# Reading an antibody interface on a NIPSNAP family protein

The target, a bacterial NIPSNAP family protein: MTHLLRKTLLGCGILSLILSFQTSQANAEEKATRFFEIRTYTTHPGKLDALHARFRDHTNRIFKKHGMQLVGYWTPTDEALKNNTLVYILAYKDQAARKKAWDAFRNDPDWKKAFQASREDGPIVKKVDSKFLTPTDYSPIK

The starting antibody Fv: VH: QVQLVQSGAEVKKPGASVKVSCKASGYTFTSYAINWVRQAPGQGLEWMGEISPEFGDIYYDEKFQGRVTMTRDTSISTAYMELSRLRSDDTAVYYCARDEDSPTSTAYYWGQGTTVTVSS VL: DIQMTQSPSFLSASVGDRVTITCRASQSVSNYLAWYQQKPEKAPKRLIYKASSLDSGVPSRFSGSGSGTEFTLTISSLQPEDFATYYCQQYGKWPYTFGQGTKLEIK

Folding the sequences together gives this model.
């Protein structure tokens, strides 16, 4: 009686843990399909370092605060672009989440303060390109 | 084709305000800064400020601070420059301008200009 | 603010002449210097950016050179349509500023 009850309880506990892992993996696979945005900033001459500093010290923290997921940040290798261009990718649950996140970001007092401080020596960004992306079925990032 | 089309000539009295419009076409309006430049009669060009593409944030040359407002309406692809408490030395042609795509470039596309005359 | 001083302010020349206009910055602007041509009652037309890069459709008789604080626009053989006012503009340091202009007239 006691030995069988212990085996039964261990069996139920192990099965419950396996079901929990399977449920957690299924939820993770559903969340792997996200809405992506690639953004390209072109700076005014001599302003790329200031843009990097603003991202490093302020923008990325405030992005995360509002639910933007940081995928990556790159500079082009082309000589004409490498000193004036930043390319980055953000991810969101969906397009509605993207709109909500950006609206909240724009109105955040921390962002308004950081932006005003960064512009004391004039404007930094002269052009912004944005494209929305959905992952392919073979993408390692979804 | 990129085009910038400005509002018509205006005659104002000292102390009034003027609002000049600049309608953009042929490109993604929100992707580029819009700059404002003026030229008094017989004088050179003077840079006034810009509307940033990031969030429509605005930078003025310090000499215009307190008198100039630059705005945009993205639903109609139109930028505006408003100058208040006009003086006779604000008589000028006012231009809107945009850079080209080259990252090491400056203003290349220009509106036709808007003549503002301030006289009593 | 960076002051841009053009020399000469006024120039009289004949068709076929070689013309040189200089522009001096009060501080270095690297090579972030543009040249504009303006005809009466017209918007400025950019000829050159980044000190020496000739814009598409601008005749090859126009050339620009210099860096730092000294810049030159050269017209190698003046044509009738080249009589205009010429402006330099620095865009290396905010606020961006223009030279006072050089009016080029027919002799």
């Amino acid at each position: 009686m006691t030995h069988l009850l212990r085996k039964t309880l261990l069996g139920c506990g192990i099965l419950s843990l396996i079901l929990s892992f399977q449920t957690s993996q299924a939820n993770a696979e559903e969340k792997a399909t996200r809405f992506f945005e690639i953004r390209t900033y072109t700076t005014h001459p001599g302003k790329l370092d200031a843009l990097h500093a603003r991202f490093r010290d302020h923008t990325n923290r405030i992005f995360k605060k509002h639910g933007m997921q940081l995928v990556g940040y790159w500079t082009p290798t082309d000589e004409a672009l490498k000193n004036n261009t930043l390319v980055y990718i953000l991810a969101y649950k969906d397009q509605a989440a993207r709109k909500k996140a950006w609206d909240a970001f724009r109105n955040d007092p921390d962002w308004k303060k950081a932006f005003q401080a960064s512009r004391e020596d004039g404007p930094i960004v002269k052009k912004v390109d944005s494209k929305f992306l959905t992952p392919t079925d073979y993408s390692p990032i979804k | 084709q990129v085009q910038l089309v400005q509002s018509g000539a205006e005659v104002k009295k000292p102390g009034a305000s003027v609002k000049v419009s600049c309608k953009a076409s042929g490109y993604t309006f929100t992707s580029y800064a819009i700059n404002w430049v003026r030229q008094a009669p017989g004088q050179g060009l003077e840079w006034m400020g810009e509307i940033s593409p990031e969030f429509g944030d605005i930078y003025y040359d310090e000499k215009f601070q307190g008198r100039v407002t630059m705005t945009r309406d993205t639903s109609i692809s139109t930028a505006y420059m408003e100058l208040s408490r006009l003086r006779s030395d604000d008589t000028a042609v006012y231009y809107c301008a945009r850079d080209e795509d080259s990252p090491t470039s400056t203003a290349y596309y220009w509106g036709q200009g808007t003549t503002v005359t301030v006289s009593s | 603010d960076i002051q841009m001083t053009q020399s000469p302010s006024f120039l009289s020349a004949s068709v076929g002449d070689r013309v040189t206009i200089t522009c001096r910055a009060s501080q270095s602007v690297s090579n972030y210097l543009a040249w504009y041509q303006q005809k009466p009652e017209k918007a400025p037309k950019r000829l050159i950016y980044k000190a020496s890069s000739l814009d598409s459709g601008v005749p090859s008789r126009f050339s620009g050179s210099g860096s730092g604080t000294e810049f030159t626009l050269t017209i190698s053989s003046l044509q009738p349509e080249d009589f205009a006012t010429y402006y330099c503009q620095q865009y290396g340091k905010w606020p961006y500023t223009f030279g006072q202009g050089t009016k080029l007239e027919i002799k």

The site centred on the target's V125–V128 stretch, where VH S31 and VH A33 made backbone-to-backbone hydrogen bonds. Around it lay loops carrying H44, P45, N84 and P123, and a helical surface with W102, R106, F115 and R119.

All structures and binding outcomes here were predicted by computation, not measured. Binder residues are marked VH or VL, and the others are the target's. Numbering is sequential along each chain.

## CDR-L3 and the P123 loop

The first step was VL W94F, and with it the binder was expected to bind more tightly. The tryptophan had rested against G122 and P123. Phenylalanine kept both and added H44, so the smaller ring may have fitted better between the two loops. Elsewhere, VH F55 reached F115, while VH S102 lost its backbone hydrogen bond to K126. This became the running best.

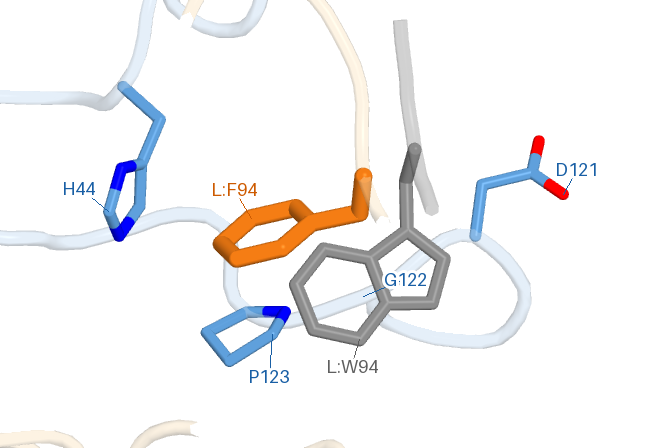
VL W94F beside H44, G122 and P123, with the old side chain gray, the new one orange and target residues blue. These views use one predicted model apiece and draw its polar contacts as dashes; the text goes by what most predictions agree on, which may be fewer bonds.

## CDR-H2, CDR-H3 and their neighbours

With VH F55E and VH E100D introduced, predicted affinity rose, and both were kept. VH E55 traded the ring's packing against R106 and W111 for a salt bridge to R106, while still touching F115. VH 100 had no consistent target contact either way. The charge pair was a plausible contributor, but the replacements were not tested separately.

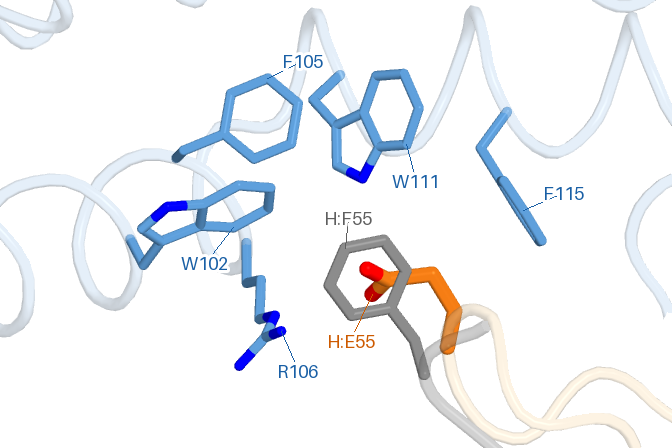
VH F55E among W102, R106, W111 and F115.

Carrying VH I58T, the variant was probably no different a binder from the running best, and it was set aside. The backbone hydrogen bond from VH 58 to R119 faded to a glancing contact, but VH S52 picked up a bond to that arginine, perhaps compensating.

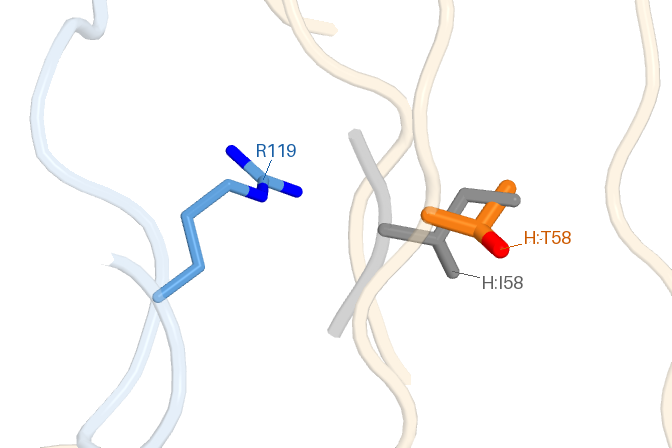
VH I58T next to R119.

VH P53G with VH E55T, against the running best: a large predicted advantage to the running best. Proline had lain along K126, K127 and V128, whereas glycine made no lasting contact and probably loosened the loop. Threonine still touched F115 but could not supply the salt bridge to R106. Either loss could have mattered.

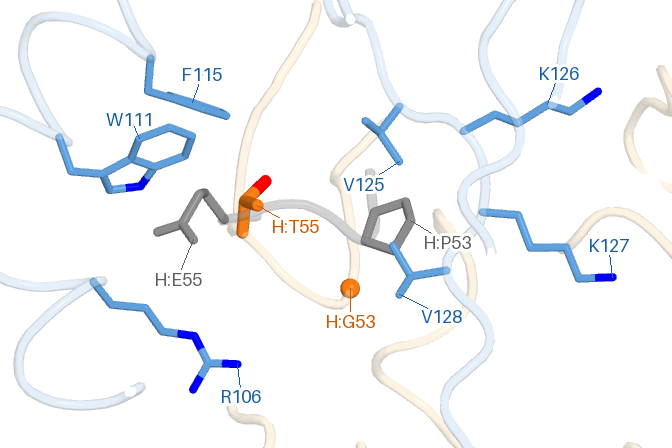
VH P53G and VH E55T with R106, F115 and V125–V128.

With VH S52F and VH P103Y, the binder was expected to bind less tightly, and neither was kept. VH 52 left P123 for V125–V128. VH 103 exchanged its L81 contact and backbone bond to K126 for contacts with P45 and N84 and a hydrogen bond to the G46 backbone. The binder shifted, however, separating VH E50 from its hydrogen-bond partner H44 and VH P53 from K126 and K127. The rings seemed to gain contacts at the expense of better ones.

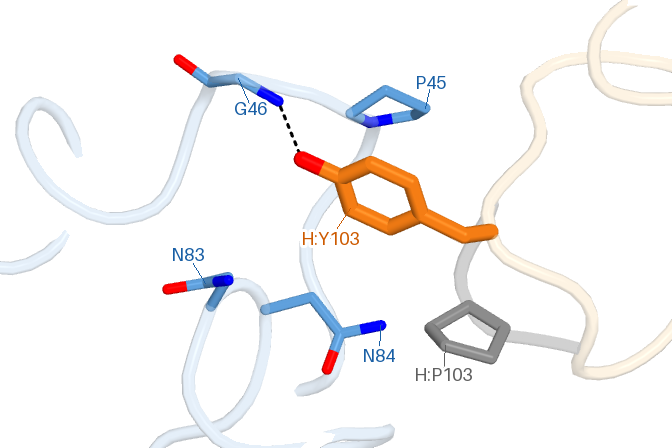
VH P103Y near P45, G46 and N84, with the old binder superimposed on the new pose.

Once VH E55F and VH T104D were introduced, modelled affinity rose, giving a new running best. VH F55 gave up the salt bridge and settled against W102 and R106. VH T104 had only grazed A80, N84 and K126, whereas aspartate, a good acceptor, hydrogen-bonded to N84. Opposite swaps at VH 55 had now both appeared in improved pairs, so neither residue could be called superior there.

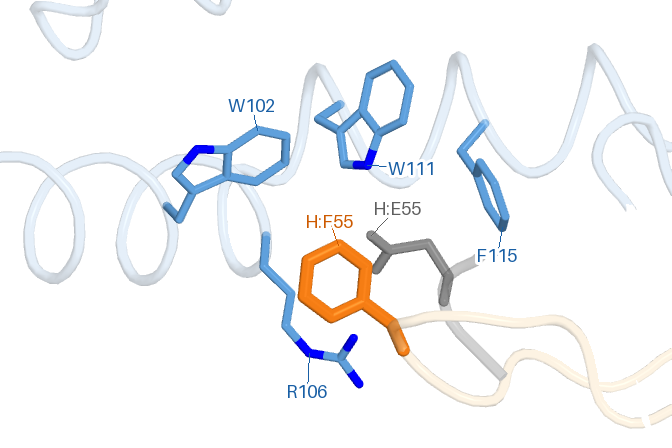
VH E55F facing W102, R106, W111 and F115.

Carrying VH S52W and VH F55Y, the variant was probably a far weaker binder than the running best. Tyrosine preserved the contacts with W102 and R106. Tryptophan dropped the serine's hydrogen bond to R119 and leaned on V125 and V128, while VH P53 came away from V125–K127. As with phenylalanine at VH 52, bulk appeared to displace the neighbouring proline.

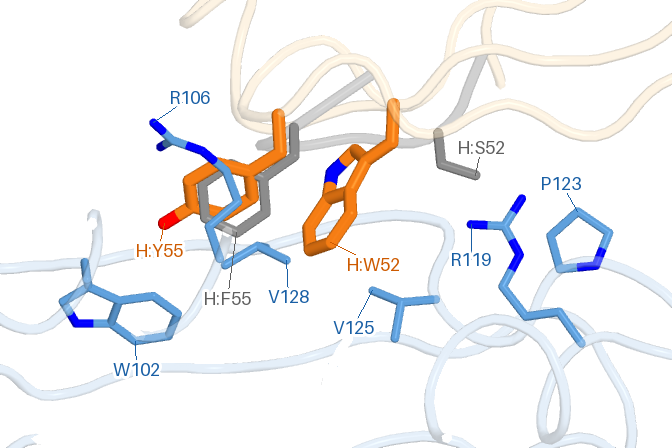
VH S52W and VH F55Y with W102, R106, R119, V125 and V128.

VH F55H with VL Y96W, against the running best: predicted advantage to the variant, and both were carried forward. Histidine lost W102 but stayed against R106 and added a hydrogen bond to it. VL W96 only brushed H44, to which the tyrosine had hydrogen-bonded. Meanwhile, VH I58 and VH Y59 gained contacts with R119, and VH E54 came close to the like-charged E37. These mixed changes did not reveal which replacement helped.

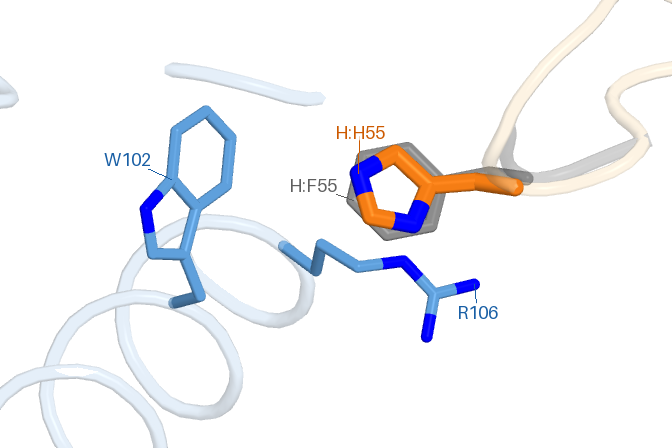
VH F55H beside W102 and R106.

## The K126–K127 strand and surrounding loops

With VH A33L and VH D99L, the binder was expected to bind much less tightly. Both leucines touched K126, but the backbone hydrogen bond from VH 33 and the salt bridge from VH 99 to that lysine were gone. Hydrocarbon can cover a lysine's stem but cannot balance its charge, which may explain part of the drop. The pair was discarded.

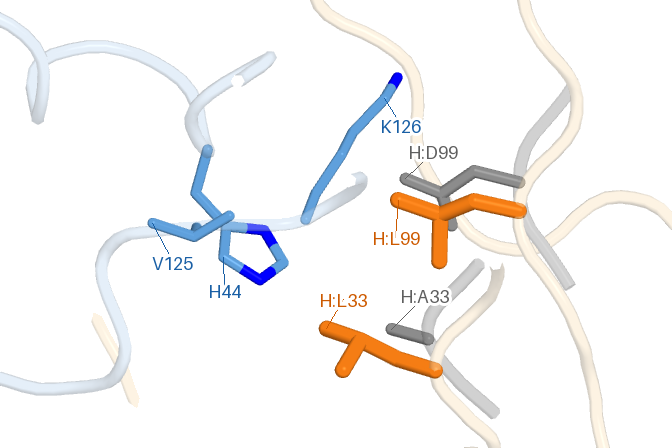
VH A33L and VH D99L around H44, V125 and K126.

With VH Y32I and VL F94Y in place, computed affinity fell, so the running best stood. Isoleucine still touched K127 but lacked the hydroxyl to hydrogen-bond with it, and VH S31 lost a bond to V128. VL Y94 kept the phenylalanine's packing and added a hydrogen bond to H44, which apparently did not offset the losses.

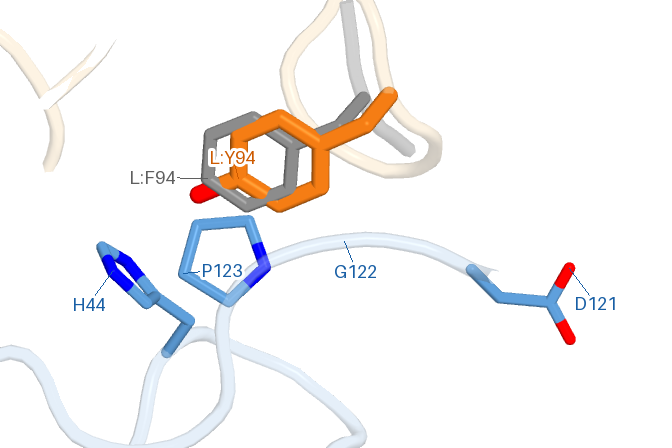
VL F94Y beside H44, G122 and P123.

Carrying VH E50D and VH Y59R, the variant was probably a much weaker binder than the running best. It could not be placed reliably on the target, so only the old contacts offered clues. VH E50 had hydrogen-bonded to H44, a reach that aspartate might not manage. VH Y59 had covered R119, G122 and P123 and bonded to the E120 backbone, and arginine there could have been repelled by R119.

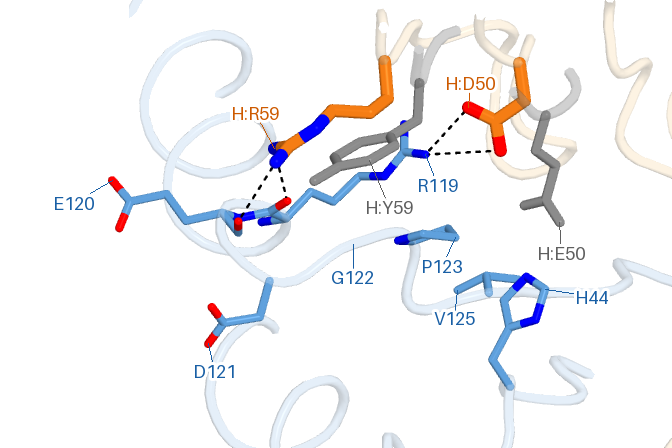
VH E50D and VH Y59R with H44 and R119–P123.

VH Y32W with VH D104N, against the running best: a predicted tie, and neither was adopted. Asparagine maintained the hydrogen bond to N84, suggesting that this contact needed no charge. Tryptophan lay against K127 without the tyrosine's hydrogen bond, so an aromatic face may have been enough at VH 32.

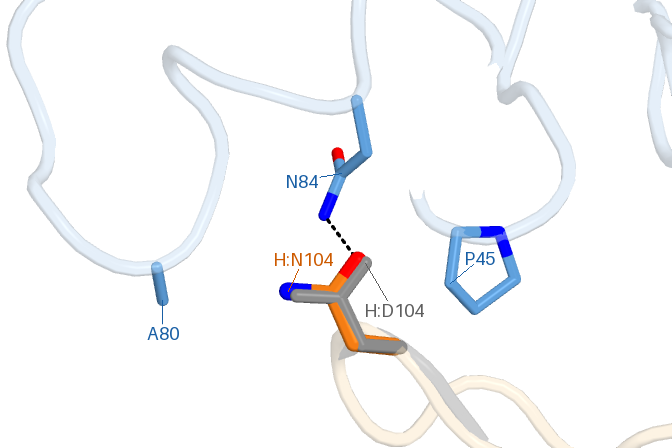
VH D104N near P45, A80 and N84.

With VH Y32K and VH P53Y, the binder was expected to bind far less tightly, and both were rejected. VH K32 put a positive charge beside K127 in place of a hydrogen bond. VH Y53 held none of the proline's contacts along V125–V128. Neither glycine nor tyrosine had reproduced that fit, pointing to proline's particular shape.

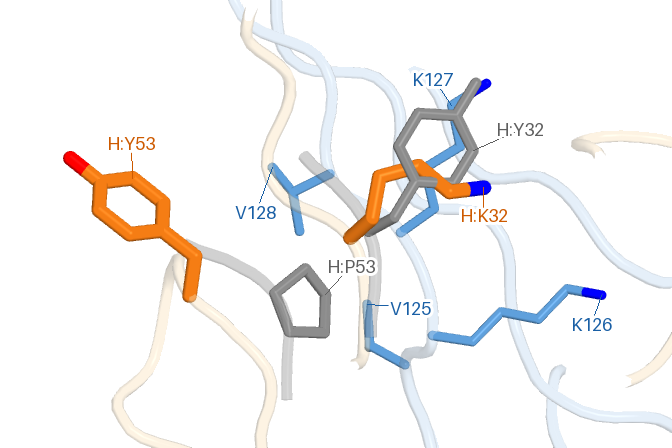
VH Y32K and VH P53Y along V125–V128.

With VH S105Y and VL Y32E introduced, predicted affinity fell sharply. VH Y105 retained the backbone hydrogen bond to K126 and added packing there, while VL E32 touched P45 as the tyrosine had. The contacts did not explain the fall, although placing a carboxylate against a nonpolar proline could have been costly.

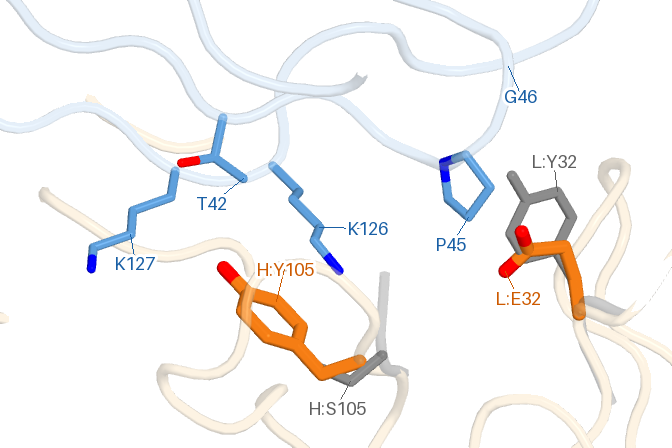
VH S105Y and VL Y32E with P45, G46, K126 and K127.

## The interface as a whole

The best design of the series carried VH F55H, VH E100D, VH T104D, VL W94F and VL Y96W. It was predicted to bind far better than the start, with a confidently modelled interface.

Its sequence: VH: QVQLVQSGAEVKKPGASVKVSCKASGYTFTSYAINWVRQAPGQGLEWMGEISPEHGDIYYDEKFQGRVTMTRDTSISTAYMELSRLRSDDTAVYYCARDDDSPDSTAYYWGQGTTVTVSS VL: DIQMTQSPSFLSASVGDRVTITCRASQSVSNYLAWYQQKPEKAPKRLIYKASSLDSGVPSRFSGSGSGTEFTLTISSLQPEDFATYYCQQYGKFPWTFGQGTKLEIK

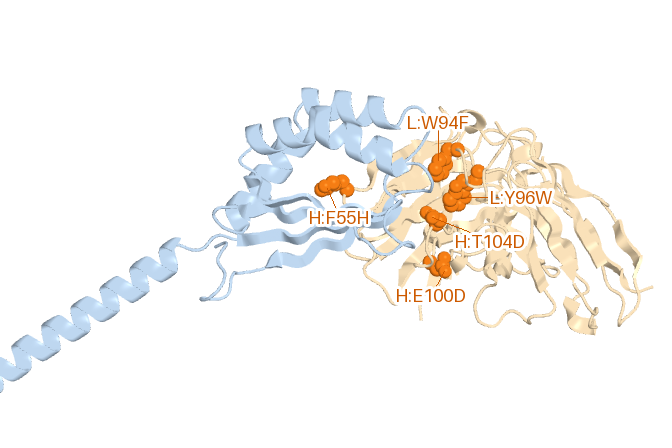
The final complex, with the target pale blue, the binder pale orange and side chains that differ from the start as orange spheres.

The predictions favored a binder that preserved its hold on V125–V128: backbone pairing through VH S31 and a small VH A33, proline at VH 53, an aromatic at VH 32, and acids at VH 99 and VH 101 facing K126 and K127. Around H44, P45 and P123, they favored phenylalanine at VL 94, the only improving replacement tested alone, alongside VH E50, VH Y59 and VL Y32. A hydrogen-bonding aspartate or asparagine at VH 104 suited N84. VH 55 accommodated several ways of meeting R106, with histidine, accompanied by VL W96, in the best design.

The things to avoid, all inferred from paired replacements, were large rings at VH 52, loss of the VH 53 proline, leucines in place of the partners of K126, and positive charges beside K127 or R119. Tyrosines added at VH 103 or VH 105 also came with weaker predicted binding, even though they made new contacts.